# Covering an Exposed Proline: Worked Variants of a Binder for Argininosuccinate Synthase

The most distinctive residue of this site is a proline near one end of the target, with aspartate beside it and a phenylalanine one helical stretch further on. A binder here must cover greasy surface while satisfying the charged and polar groups around it. The target is argininosuccinate synthase from Bacteroidota, or perhaps one domain of it. The binder is a 64-residue miniprotein that meets it with two helices.

Target sequence: MKQRYNLPDTDSEGFSELLKLESFMDKIEWLIPYRYLIKVRASLLNKCAYCLNMHSKEALEKGVSSEKLNTLKDWKHSVIFDELEKTILEFTDHFTLVSQHEFDEELFQKGRKYFDNKQIAQLVMAIGMINLWNRVVISSGIE

Starting binder sequence: NPLDGLSDEQLERFLKTEKRLRELFLEYVREDDPDIEDGEYSPEQQEEYEKYMMRMMMFMVNFK

The two are predicted to dock like this:
């Protein structure tokens, strides 16, 4: 099936700005071991097959097991993820499906057990980043 | 070779886009290192450059 447009060719400057934001996120050291959780889970929720395949492959190359990646589709019922990882996944679901519920103050307070306000802002920005990428990739029709 | 299978038109667009993104990356690093030249990046900048260009590559070679 022919895709609709190719972002780097269509808007090189806009694509470059997205890559600069990725570079910024790559420098947030505490996030580095958890970014794959956010990227893969959000891509599952948004049904971005290209994104899901790309981020799953990247995670496998960095040593994440295929079992752990496959479990992300039903993470709430898994014992593979620790409480910190589950909190990150809960934030990922909450801020990916943001239009489907009200803001969850109890979730925010759960996050505060692990993260200060700067880290929570960074976590939510990382979730926003993958959601932005998912939308652009889906719109482009890249497969 | 990821460029295999591109038509002449697709290759021309790839080369044009690649050139533009190289220019944009250079502008970006020059905000902190005004005298830096293309190809003279620090190890950290080079790693950043490679991720930057790899992402562009993946989009451009998967375009059908």
């Amino acid at each position: 099936m022919k895709q609709r447009y190719n972002l780097p060719d269509t808007d090189s400057e806009g694509f470059s700005e997205l890559l600069k934001l990725e570079s910024f996120m790559d420098k947030i050291e505490w996030l580095i071991p958890y970014r794959y959780l956010i990227k893969v889970r959000a891509s599952l929720l948004n049904k971005c097959a290209y994104c899901l395949n790309m981020h799953s492959k990247e995670a496998l190359e960095k040593g994440v097991s295929s079992e752990k990646l496959n479990t992300l589709k039903d993470w709430k019922h898994s014992v593979i993820f620790d409480e910190l990882e589950k909190t990150i996944l809960e934030f990922t679901d909450h801020f990916t499906l943001v239009s489907q519920h009200e803001f969850d103050e109890e979730l925010f307070q759960k996050g505060r057990k692990y993260f200060d306000n700067k880290q929570i802002a960074q976590l939510v920005m990382a979730i926003g980043m993958i959601n932005l990428w998912n939308r652009v990739v889906i719109s482009s029709g890249i497969e | 070779n990821p460029l295999d299978g591109l038509s002449d038109e697709q290759l021309e667009r790839f080369l044009k886009t690649e050139k533009r993104l190289r220019e944009l990356f250079l502008e970006y690093v020059r905000e902190d290192d005004p005298d830096i030249e293309d190809g003279e990046y620090s190890p950290e900048q080079q790693e950043e450059y490679e991720k930057y260009m790899m992402r562009m590559m993946m989009f451009m070679v998967n375009f059908k």

Every structure and outcome below is computed, judged from modelled complexes, and none is measured.

In the starting model, the binder's F59 sits among target residues P8, F15, W133, V137 and I142. Around it, binder R13 pairs with target D9, R20 with E13, and K51 with D26. Each variant below changes the best design so far, which at first is this starting binder.

## Helix 1 and the outer end of helix 2

What does L24R do? L24, on the binder's helix 1, packs against target residues S12, E13 and S16.

Prediction: Predicted affinity is much lower, and the starting binder stays the best design so far. The model finds no trustworthy placement for R24, so there are no new contacts to read. Probably a long, charged chain cannot replace a compact, greasy one here.

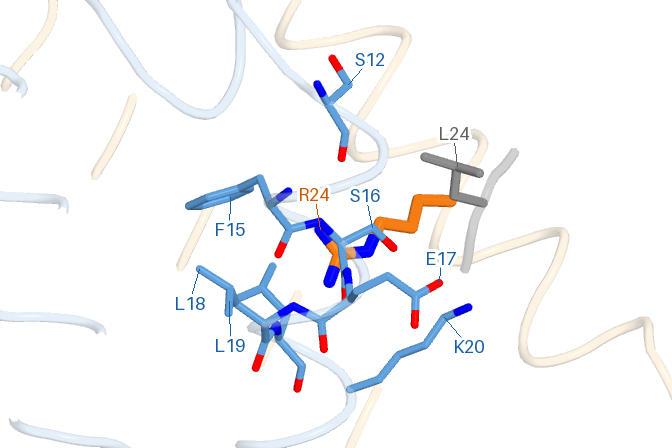
Close-up of L24R laid onto the earlier design's pose, with the old side chain gray, the new one orange and target residues including S12, F15 and S16 blue. Each close-up shows one of several predicted models, with close polar atoms joined by dashes; the text counts only contacts that most of the models share.

What does E40K/M58P do? Binder E40 lies in the loop and has no steady target contact. M58, on helix 2, packs against target M54.

Prediction: Binding is predicted to be essentially unchanged, so the starting binder is kept. K40 still reaches nothing, while P58 keeps M54 and adds a backbone hydrogen bond to Y50. Retained contact with M54 may be why so little changes.

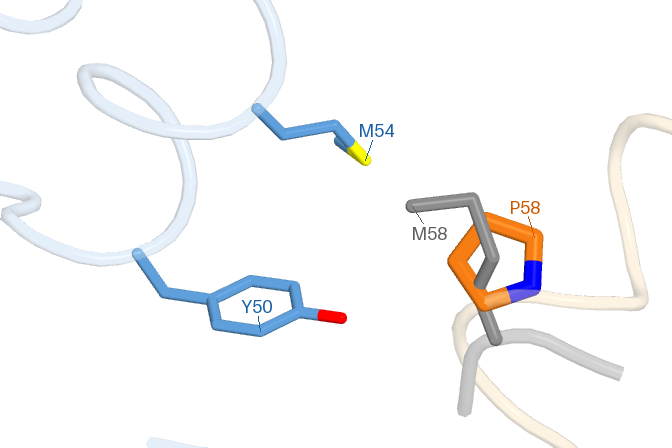
Close-up of M58P beside target residues Y50 and M54.

What does T17K/M58F do? T17, on helix 1, rests against target P8, and M58 again covers M54.

Prediction: The pair is predicted to destabilize the complex severely, and the starting binder is kept. Neither new side chain has a reliable modelled position, so the contacts cannot explain the loss or say which replacement causes it.

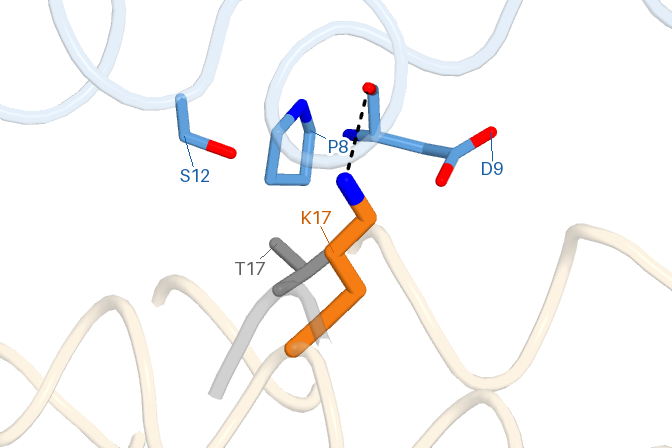
Close-up of T17K near target residues P8, D9 and S12.

## The middle of both helices

What does L24I/Y52D do? L24 touches target S12, E13 and S16. Y52, on helix 2, hydrogen-bonds to S16 and packs against S16 and L19.

Prediction: Predicted affinity is about the same, and the starting binder remains in place. I24 keeps all three of L24's contacts, plausibly because it is similar in size and greasiness. D52 keeps only L19, while binder E44 gains a salt bridge with target K27.

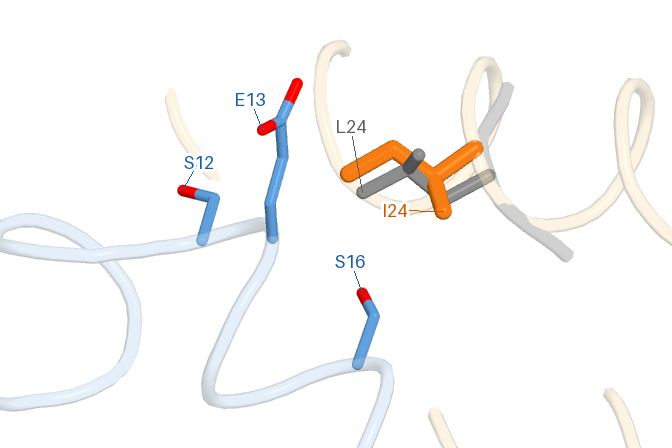
Close-up of L24I against target residues S12, E13 and S16.

What does T17A/L21Y do? T17 rests against target P8, and L21, also on helix 1, packs against S12 and F15.

Prediction: The pair is predicted to impair binding, so it is not carried forward. A17 loses steady contact. Y21 gains S16 and L19, and its side chain hydrogen-bonds to the backbone of P8. Yet binder Y52 loses its packing on S16 and M56 its packing on F15, perhaps because the larger tyrosine disturbs its neighbors. The two replacements are not separated.

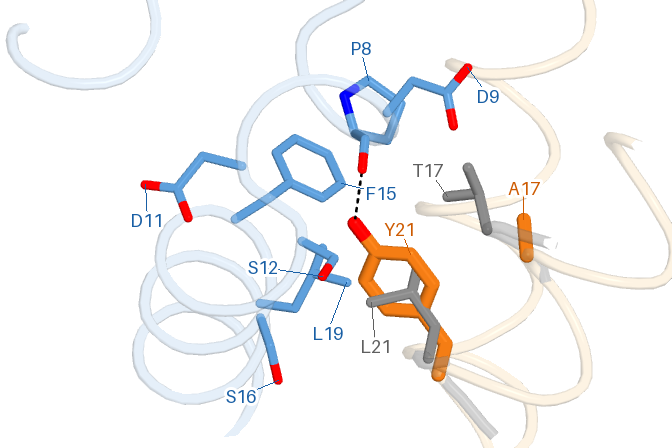
Close-up of L21Y and T17A with target residues including P8, S12, F15 and L19.

What does Y52T/F59S do? Y52 serves target S16 and L19. F59 packs against P8, F15, W133, V137 and I142, and its backbone hydrogen-bonds to N6.

Prediction: Predicted affinity is far lower, and the starting binder is kept. Neither new residue is placed with confidence. Loss of aromatic surface is a likely cause, but this pair cannot show which position matters more.

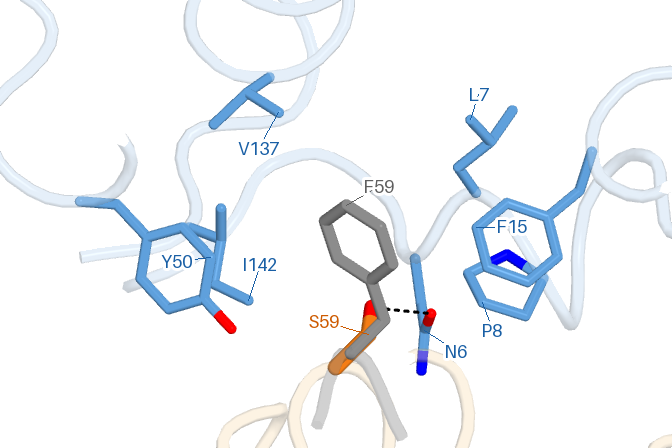
Close-up of F59S with target residues including P8, F15, V137 and I142.

## The pocket around F15

What does F59W do? This replacement keeps an aromatic ring at the position facing target P8, F15, W133, V137 and I142, but makes it larger.

Prediction: The variant is predicted to improve binding and becomes the best design so far. W59 packs against L7, P8, F15, V136, V137, S140 and I142, though contact with W133 and the backbone bond to N6 are gone. The wider aromatic surface probably covers more of this greasy pocket.

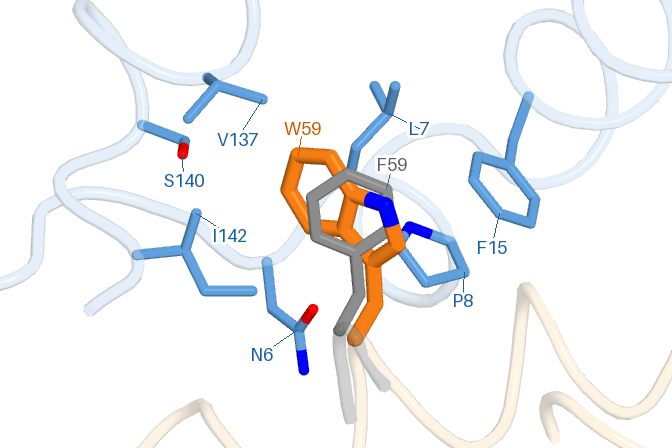
Close-up of F59W with target residues including L7, P8, F15, V137 and I142.

What does M56F do? M56, on helix 2, now packs against target P8.

Prediction: Predicted affinity is lower, so the F59W design stays. F56 touches both P8 and F15, while binder F63 loses R4. The added contact does not account for the drop; the bulkier, stiffer ring may simply fit less well.

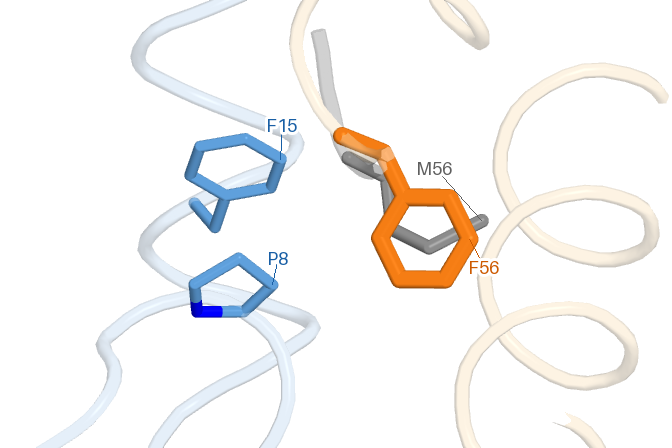
Close-up of M56F beside target residues P8 and F15.

What does L21M/E48V do? L21 packs against target S12 and F15. E48, on helix 2, hydrogen-bonds to S23 and packs against it.

Prediction: The pair is predicted to stabilize the complex and is carried forward as the best design so far. M21 keeps F15 but not S12, V48 has only faint contact with S23, and W59 gains N6. These contacts do not clearly explain the gain, and neither replacement can claim it alone.

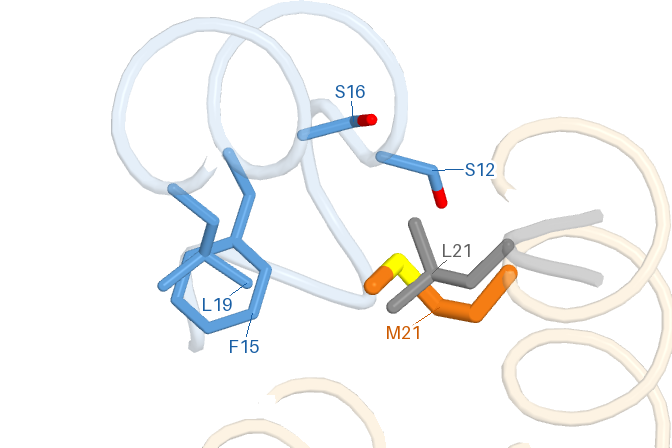
Close-up of L21M with target residues S12, F15, S16 and L19.

What does M56F do in this new background? M56 still packs against target P8.

Prediction: Binding is predicted to be impaired, and the design with M21 and V48 is kept. F56 stays on P8, but binder M60 loses both P8 and D9. The larger ring may crowd M60 away.

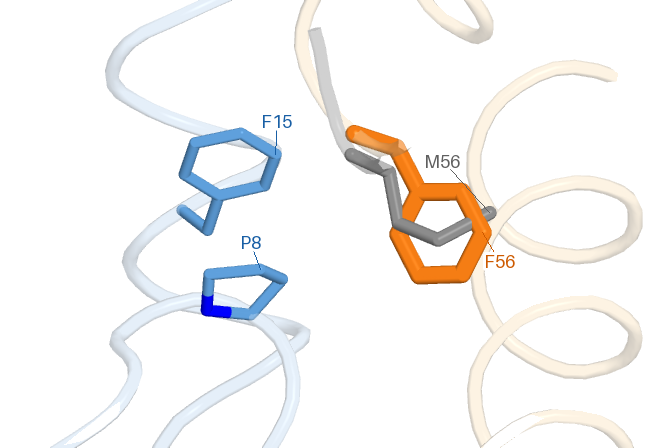
Close-up of M56F in the later design, beside target residues P8 and F15.

## The proline edge and the binder's last turn

What does Y28E/F63L do? Y28, on helix 1, packs against target K20. F63, near the end of helix 2, packs against Q3, R4, Y5 and N6.

Prediction: The pair is predicted to destabilize the complex strongly, so the best design so far does not change. E28 makes no steady contact, even with the oppositely charged K20, and L63 keeps only N6. Lost aromatic surface is a plausible reason, but the replacements are not separated.

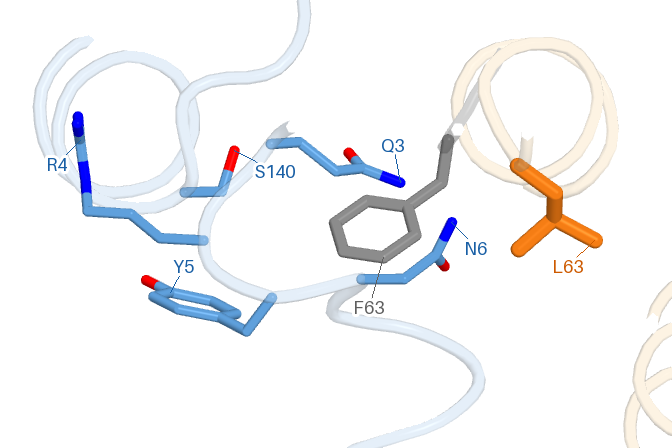
Close-up of F63L with target residues Q3, R4, Y5, N6 and S140.

What does T17H do? T17 lies against target P8, close to D9.

Prediction: Predicted affinity falls sharply, and T17 is retained. H17 leaves P8 and instead packs against and hydrogen-bonds to D9, while binder R13 loses its salt bridge with that same D9. Trading away this charge pair probably costs more than the new bond returns.

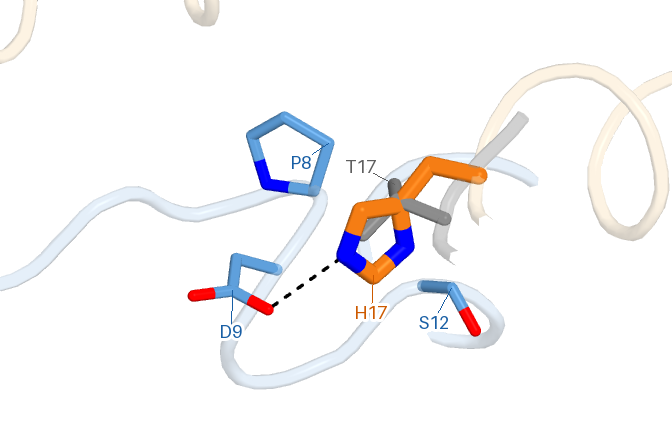
Close-up of T17H with target residues P8, D9 and S12.

What does N62I do? N62, on helix 2, packs against target I142, and its backbone hydrogen-bonds to Q3.

Prediction: The variant is predicted to bind less well, and N62 stays. I62 has no steady target contact, and F63 shifts from Q3, R4 and Y5 toward Y50. Losing the hold on both Q3 and I142 is the likely cost: a greasy side chain does not guarantee greasy contact.

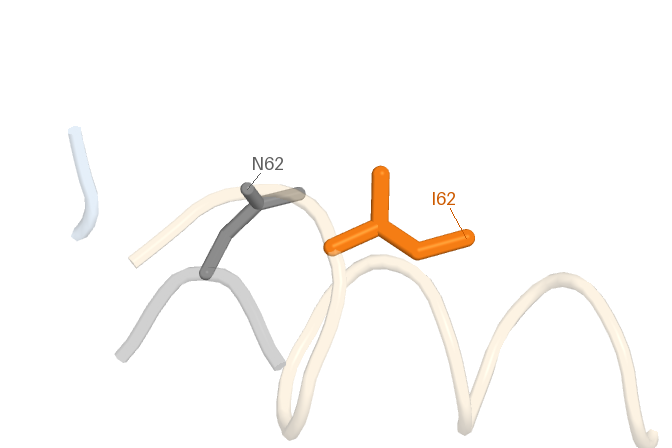
Close-up of N62I with the old binder laid onto the new pose and no target residue close enough to be drawn.

What does M60N do? M60, on helix 2, packs against target P8 and D9.

Prediction: Predicted affinity is lower, and M60 is kept. N60 hydrogen-bonds to N6 but gives up P8 and D9, and the backbone bonds from binder N62 and K64 to Q3 disappear. The shorter, polar side chain probably covers the proline poorly.

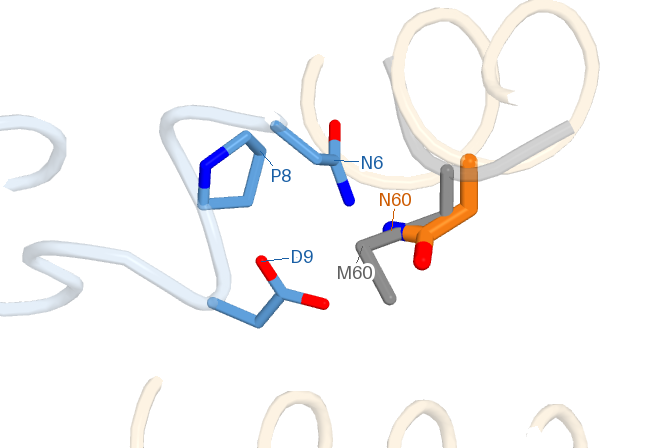
Close-up of M60N with target residues N6, P8 and D9.

## From P8 across to L19 and back

What does M56G do? M56 packs against target P8, and glycine removes its side chain altogether.

Prediction: The replacement is predicted to impair binding, so M56 remains. G56 has only slight contact with P8 and F15. Binder K51 gains L19 and E22, but R55 loses L19. The likely reason is that glycine has no side chain with which to cover P8.

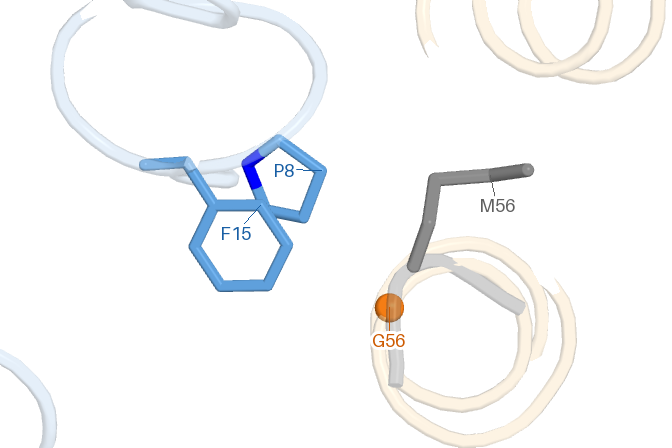
Close-up of M56G beside target residues P8 and F15.

What does L24S do? L24 still packs against target S12, E13 and S16.

Prediction: The variant is predicted to destabilize the complex severely, and L24 is retained. S24 has only a weak touch on S16, and binder R20 loses its salt bridge with E13, although E31 gains one with K20. A small, polar side chain probably leaves too much surface uncovered.

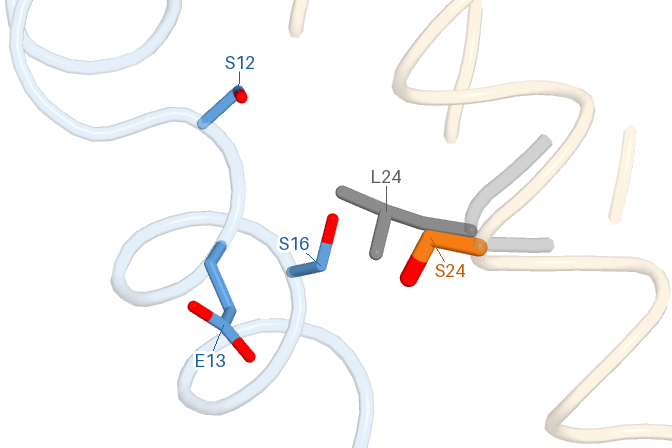
Close-up of L24S with target residues S12, E13 and S16.

What does Y52I/R55L do? Y52 packs against target L19 and K20, and its side chain hydrogen-bonds to their backbones. R55, also on helix 2, packs against L19 and forms a salt bridge with E22.

Prediction: Predicted affinity is much lower, and the best design so far stands. I52 and L55 both touch L19, but the hydrogen bonds and the salt bridge are gone. Greasy contact alone probably cannot repay those polar losses, though the pair does not show which matters more.

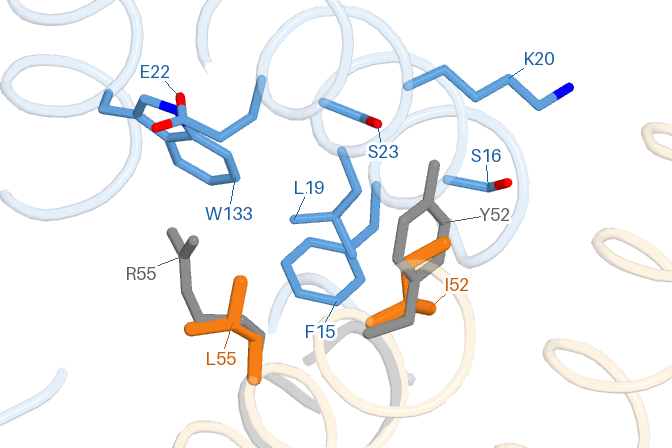
Close-up of Y52I and R55L with target residues including L19, K20 and E22.

What does N62T/F63L do? N62 holds target Q3 through its backbone and packs against I142. F63 packs against Q3, R4, Y5 and N6.

Prediction: The pair is predicted to improve binding and becomes the best design so far. T62 keeps both earlier contacts and adds side-chain hydrogen bonds to Q3 and N6, a likely source of the gain. L63 keeps only N6, and K64 loses its backbone bond to Q3. The pair still shares the credit.

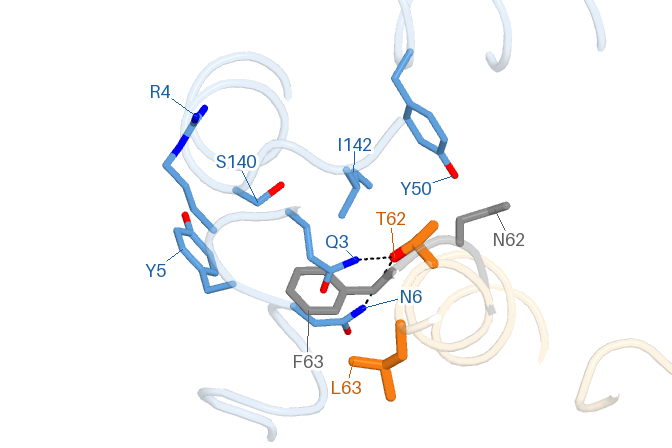
Close-up of N62T and F63L with target residues including Q3, N6, Y50 and I142.

## What this target wants from a binder

The last variant is the best design overall, and its predicted affinity is far higher than the starting binder's. It carries L21M, E48V, F59W, N62T and F63L.

Final binder sequence: NPLDGLSDEQLERFLKTEKRMRELFLEYVREDDPDIEDGEYSPEQQEVYEKYMMRMMMWMVTLK

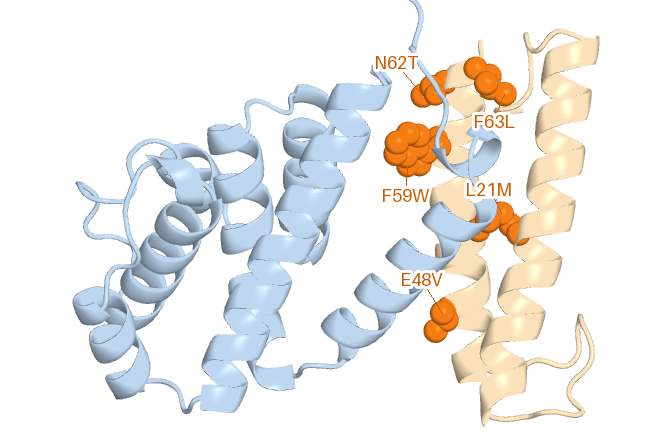
The whole final complex, with the target pale blue, the binder pale orange and the side chains that differ from the start shown as orange spheres.

The predictions favor a large aromatic at binder position 59, where tryptophan covers target L7, P8, F15 and the greasy residues around V137. This is the clearest lesson, because F59W is tested alone.

Around P8, they favor methionine at 56 and 60 and threonine at 17. Phenylalanine and glycine both do worse at 56, asparagine does worse at 60, and histidine does much worse at 17. Position 24 calls for a compact, greasy side chain: arginine and serine are strongly disfavored, while isoleucine is tolerated alongside Y52D.

Polar partners matter too. R13 with D9, R20 with E13, K51 with D26 and R55 with E22 are charge pairs worth preserving, although only R55 is itself replaced, and only alongside Y52. Position 52 is less settled: aspartate is tolerated in one pair, while threonine and isoleucine appear in pairs that do much worse.

At 62, the predictions favor a side chain that can hydrogen-bond near Q3 and N6 over isoleucine, though threonine's benefit is seen only with F63L. That same F63L does badly beside Y28E, which casts suspicion on losing Y28 without proving it. Methionine at 21 and valine at 48 also succeed only as a pair.

What to avoid, then, is charge or lost bulk at 24, a poor cover over P8, and any new contact that costs an existing salt bridge.